The target was the nucleoid-associated protein HA039_15255 from Streptomyces liangshanensis.

Target sequence: MSQLLQQAQQMQAGLLAAQRELTELAIEGSAGGGAVRVTVDGALQLKHVFIAPEAADPNDTEHLARLILTATENARASARETATSALLPAIADTLTHGIRQHLDPRHPNAAQRPRPTPE

Starting nanobody, numbered sequentially along the chain: QVQLVESGGGSVQAGGSLRLSCAASGRPFSLFSMAWFRQAPGKERENVAVIHFFGGRTYYAESVKGRFTISRDNAKNTVYLQMNSLKPEDTAVYYCAATKRYRPGAPRVGDYDYWGQGTQVTVSS

In silico complex, binder last:
């Protein structure tokens, strides 16, 4: 009971830490040869849009809108890949660390503790 | 926040191999793009290789493609650079670097937020 609760709490802490780290990522996508660049974080929040003056033709705003959409999707695609590829290892590291500390006699100061009883 | 410590540098004859290691402290390591840069005397620091935080994607400078391999071990918080077929032109101080940024295009020094102190690699003729 207590062991399972500690593992769940460690997993929750690891997930919250990974979520915070995702919001610190800056992932750029571009379109129009770099004339439009969009930055999102790892949680897909839009952070910055750069538009080169040559892409801002008042006589063709539809083209600019398409470049923004393309750059945004490119940025979001990289961010989704990041969340899938990087988040799972961070969770696994947290779980491996927590399991080792609860089940492994090499827990910090474990050599100074009585031997665990087999269960 | 993040500390990077390089090791594995040294002297080697041309044609030889070395493996550099960079141990990172901080978490989560898997959310960093890791890179190796190098700086030869009298030259600007240049990128050698990058391993991004997503998709296992890598980048190599043209001068090292086919000879150098970057890899990472997230369980050990370590990034590696395997350097084969070394040439005297590879002589430099090698730096480990990390960033939470992804930008399309060639890696730049200014893209990286955290740096190690460097390890010397010397390749003699």

All structures and effects described here came from a computational model and were not checked by experiment.

## Mutant 1: positions 31 and 102

Changing L to V at position 31 (CDR1) and Y to A at position 102 (CDR3) was expected to reduce affinity. L31 had rested against target E21 and A86, while Y102 had touched target I27 and formed backbone hydrogen bonds with target A26 and E28. The mutant could not be placed reliably, and either smaller side chain could have been responsible.

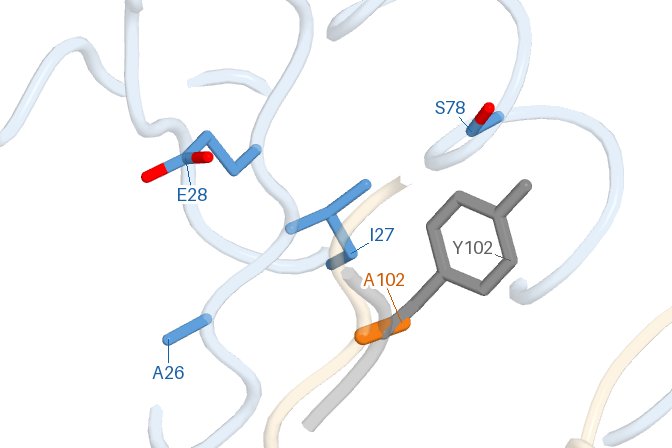
Y to A at position 102 near target A26, I27, E28 and S78, with the old side chain gray, the new one orange and target residues blue. Here and below, any dashes link polar atoms that lie close in one sampled model; a bond that most other predictions lack is treated as absent in the text.

## Mutant 2: position 101

R to I at position 101 (CDR3) gave a better predicted binder, which became the parent sequence. Both side chains lay against target A26, and binder R103 gained a salt bridge with target E28. Beta-branched isoleucine favors an extended backbone, which may have helped CDR3 pair with this target strand.

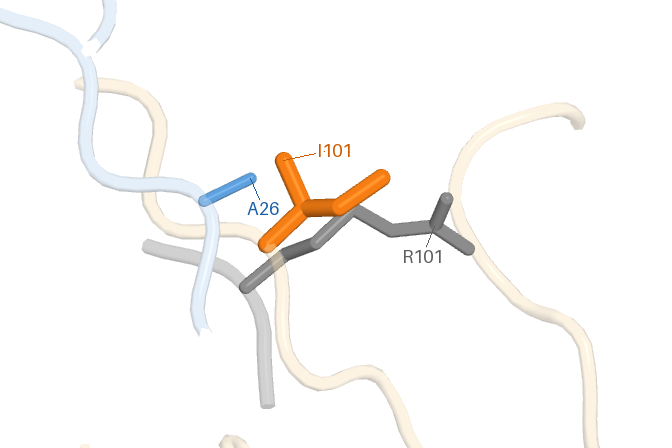
R to I at position 101, beside target A26.

## Mutant 3: position 100

K to I at position 100 (CDR3) was predicted to destabilize the complex greatly. K100 had formed salt bridges with target E21 and E24, leaned on E24 and L25, and made a backbone hydrogen bond with A26. No dependable binding mode remained, plausibly because isoleucine offered the glutamates no polar partner.

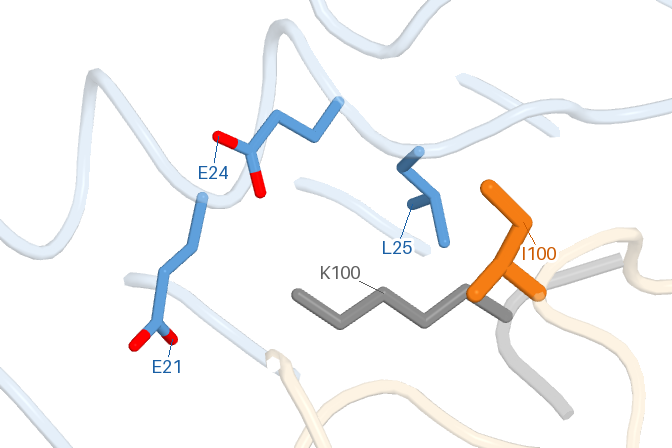
K to I at position 100, with target E21, E24 and L25.

## Mutant 4: position 54

The predicted effect of F to L at position 54 (CDR2) was negative. The ring had lain against target E81 and T82, whereas leucine only grazed target S85. The nanobody shifted, gaining CDR1 contacts but losing the salt bridge from its K100 to target E21. Leucine apparently could not replace the ring's broad face.

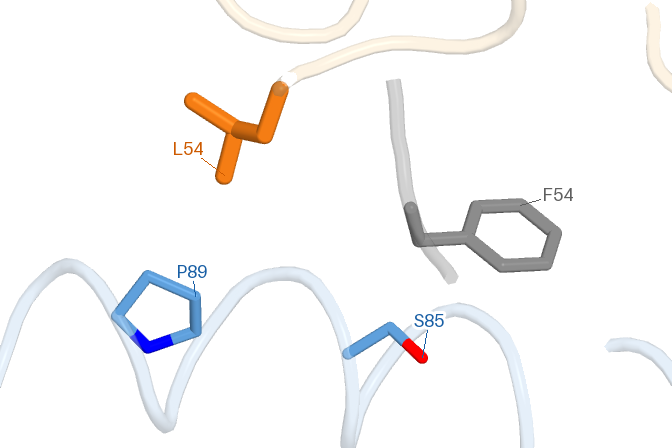
F to L at position 54 near target S85 and P89, with the old binder overlaid on the new pose.

## Mutant 5: positions 27 and 54

Combining R to D at position 27 (CDR1) with F to Y at position 54 gave a poorer predicted binder. R27 had formed salt bridges with target E21 and E24, but aspartate, sharing their charge, found no lasting partner. Y54 moved to target S85 and A86 as the nanobody shifted, and binder K100 and P104 lost contacts. The edits' effects could not be separated.

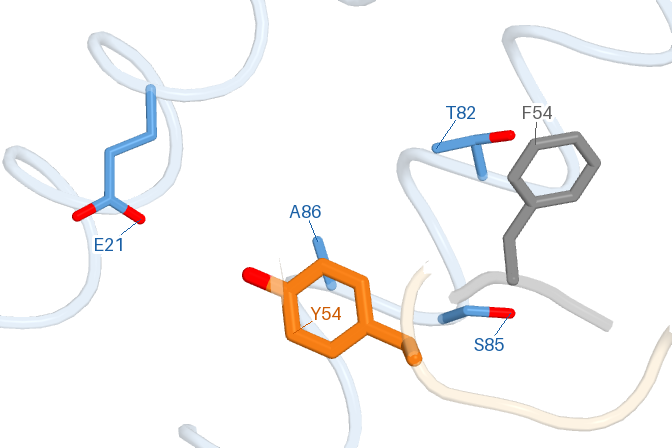
F to Y at position 54 near target E21, T82, S85 and A86, with the old binder overlaid on the new pose.

## Mutant 6: positions 57 and 102

R to K at position 57 (CDR2), together with Y to F at position 102, was expected to reduce affinity. Despite its charge, lysine did not keep arginine's salt bridge with target E81. F102 retained the backbone hydrogen bonds and the contact with target I27, but lost tyrosine's contact with target S78. Either loss could have mattered.

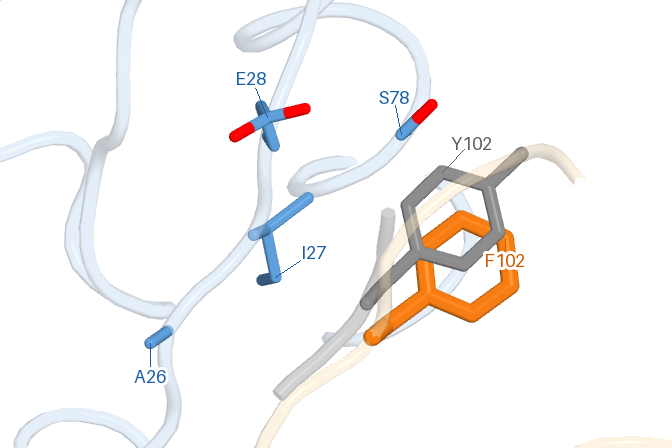
Y to F at position 102, with target A26, I27, E28 and S78.

## Mutant 7: position 57

R to S at position 57 had a strongly negative predicted effect. The model found no convincing placement for the nanobody. Serine was short and neutral, which suggested that this parent sequence depended on arginine's salt bridge with target E81.

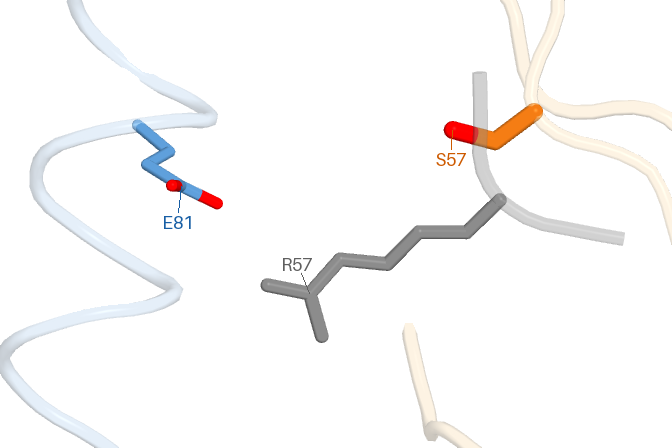
R to S at position 57, near target E81.

## Mutant 8: position 100

K to H at position 100 left predicted affinity about unchanged, and the parent sequence was kept. Histidine lost the salt bridges with target E21 and E24 but still touched L25 and held the backbone bond to A26. New contacts may have compensated: binder F53 reached target I27, and binder R57 hydrogen-bonded to target S78.

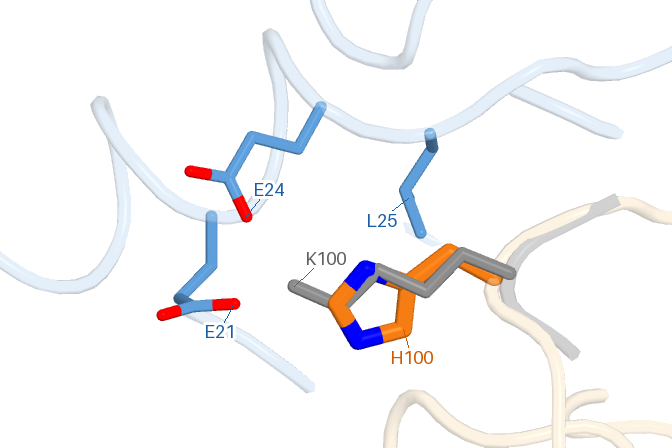
K to H at position 100, with target E21, E24 and L25.

## Mutant 9: positions 30 and 103

S to P at position 30 (CDR1) and R to K at position 103 (CDR3) made a much poorer predicted binder. S30 had made no lasting contact, while R103 had lain against target E28 in a salt bridge. The mutant's placement was uncertain. Proline might have distorted CDR1, or lysine might have held E28 less well.

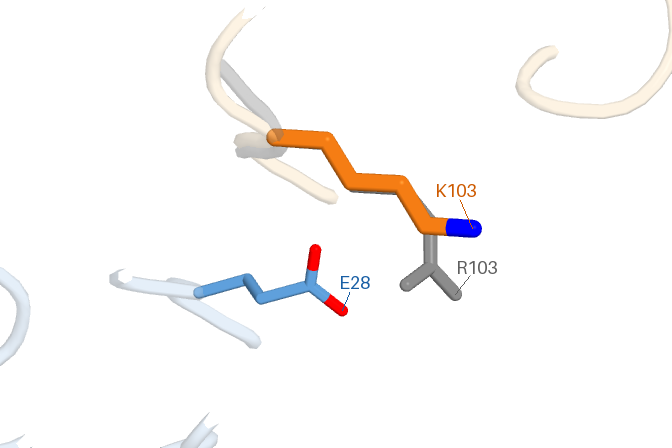
R to K at position 103, near target E28.

## Mutant 10: positions 100 and 104

K to R at position 100 with P to D at position 104 (CDR3) was predicted to stabilize the complex, and both edits entered the parent sequence. R100 kept the salt bridge with target E24 and the contacts with L25 and A26, though not the bridge to E21. D104 gave up proline's contact with target E28. The nanobody shifted, bringing its F53 against target I27, which may have helped; neither edit could be credited alone.

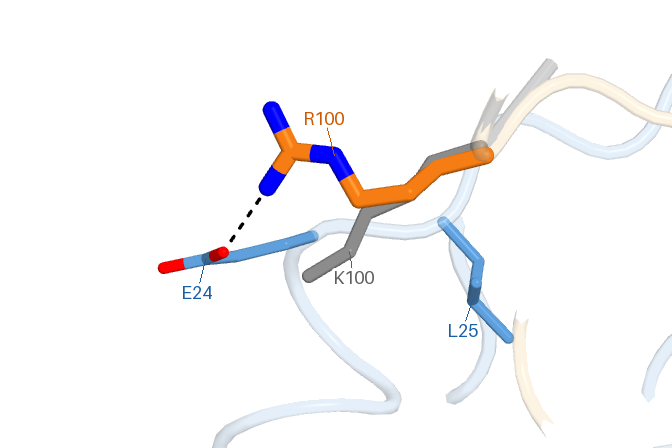
K to R at position 100 near target E24 and L25, with the old binder overlaid on the new pose.

## Mutant 11: positions 57 and 100

R to Y at position 57 and R to N at position 100 were expected to reduce affinity sharply. The arginines had formed salt bridges with target E81 and E24, respectively. With both neutralized, no reliable binding mode emerged, consistent with this acidic surface needing positive partners.

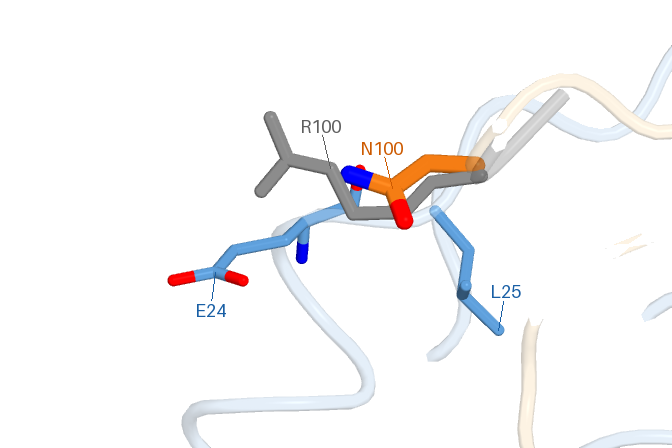
R to N at position 100, with target E24 and L25.

## Mutant 12: position 55

G to R at position 55 (CDR2) was expected to enhance affinity and was carried forward. Glycine had only brushed target E81, whereas arginine lay along it and formed a salt bridge. As the nanobody shifted, its R57 lost the bridge to E81 and its F54 left target T82. Position 55 appeared to be the better place from which to engage E81.

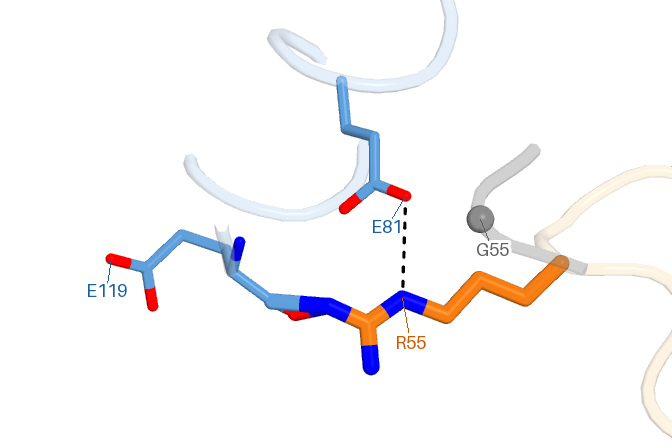
G to R at position 55, with target E81 and E119.

## Mutant 13: position 106

The predicted effect of A to L at position 106 (CDR3) was strongly negative. Neither residue made lasting contact with the target. Binder I101 lost its contact with target A26, and binder R108 moved away from the like-charged target R37. These changes hardly explained so large an effect, though the extra bulk may have reshaped CDR3.

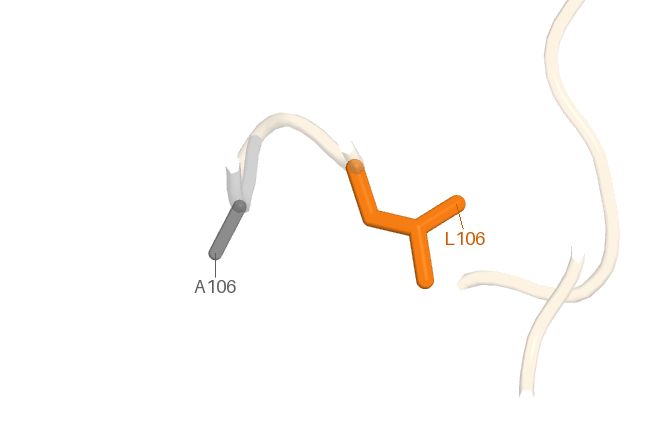
A to L at position 106, with no target residue close enough to draw.

## Mutant 14: position 54

F to T at position 54 was predicted to destabilize the complex severely. The ring had rested on target S78 and E81, but threonine only skimmed S78 and T82, and the nanobody shifted. As with leucine, a smaller side chain seemed unable to cover this helical surface.

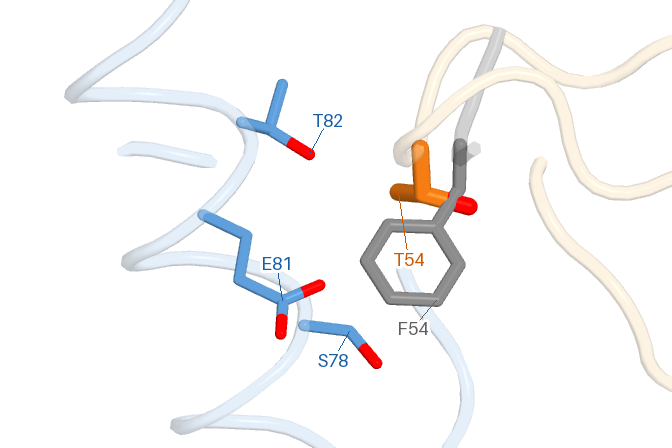
F to T at position 54, with target S78, E81 and T82.

## Mutant 15: positions 54 and 55

F to S at position 54 plus R to H at position 55 produced a far poorer predicted binder. S54 touched target T82 instead of S78 and E81, while H55 stayed against E81 without a salt bridge. In the shifted complex, binder F53 and I101 lost target I27 and A26, respectively. Losing the ring, the charge or both could have been responsible.

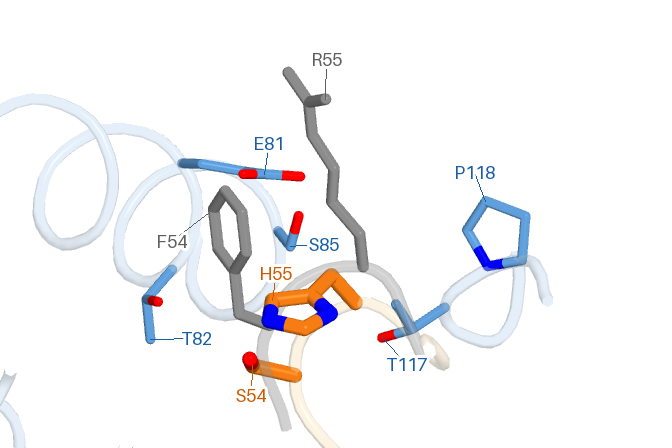
F to S at position 54 and R to H at position 55 near target E81, T82, S85, T117 and P118, with the old binder overlaid on the new pose.

## Mutant 16: position 100

R to H at position 100 was expected to reduce affinity. In this parent sequence, R100 formed salt bridges with both target E21 and E24. Histidine replaced them with hydrogen bonds, and binder P28 lost its contact with target E21. Histidine had matched lysine earlier, but here its mostly neutral ring seemed to hold the glutamates less well than arginine.

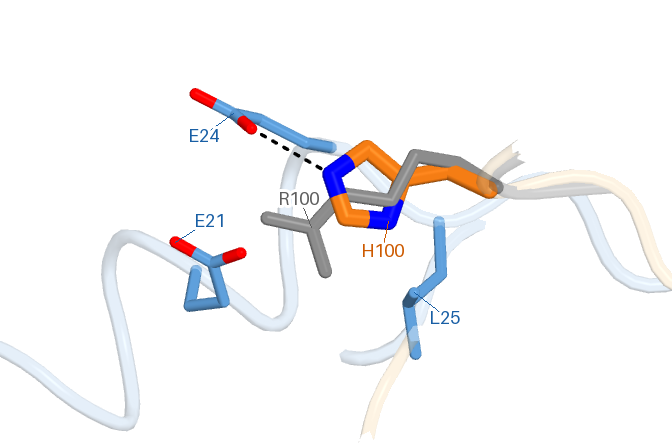
R to H at position 100, with target E21, E24 and L25.

## Mutant 17: position 108

R to E at position 108 (CDR3) had an essentially neutral predicted effect and was not kept. Arginine had sat near the like-charged target R37. Glutamate removed that pairing but gained no lasting contact, and binder I101 lost target A26, perhaps offsetting any benefit.

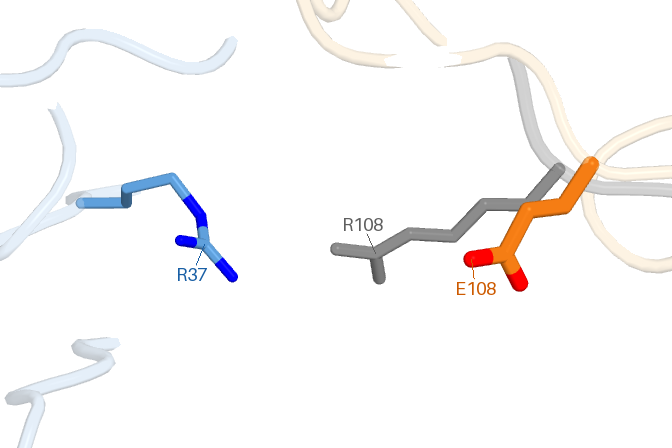
R to E at position 108, near target R37.

## The resulting design

Mutant 12 was the best design overall, carrying R55, R100, I101 and D104. It was a far better predicted binder than the starting nanobody, although its modelled interface was only moderately confident.

Final sequence: QVQLVESGGGSVQAGGSLRLSCAASGRPFSLFSMAWFRQAPGKERENVAVIHFFRGRTYYAESVKGRFTISRDNAKNTVYLQMNSLKPEDTAVYYCAATRIYRDGAPRVGDYDYWGQGTQVTVSS

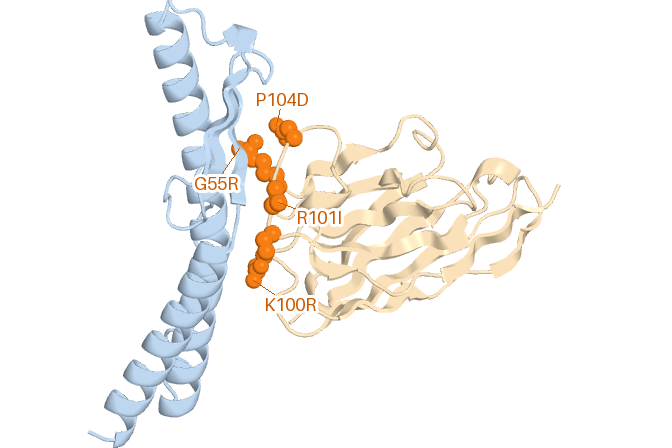
The final complex, with the target pale blue, the binder pale orange and side chains that differ from the start as orange spheres.

## What the target wanted

The predictions favored positive side chains facing the target's glutamates: binder R27 and R100 at E21 and E24, R55 at E81, and R103 at E28. At position 100, histidine was tolerated in place of lysine but fell short of arginine. Binder R57 mattered before R55 arrived and was not retested afterward.

The predictions also favored CDR3 running along the target strand, with binder positions 100 and 102 making backbone hydrogen bonds, isoleucine at 101 against target A26, and tyrosine at 102 against target I27. Binder P28, L31 and F53 supplied further packing around target E21, L25, I27 and T82, and phenylalanine was preferred at binder position 54, against target S78 and E81.

The edits to avoid, according to the model, were a smaller side chain at binder position 54, a hydrophobic one such as isoleucine at 100, added bulk at 106, and leaving target E81 without an arginine partner.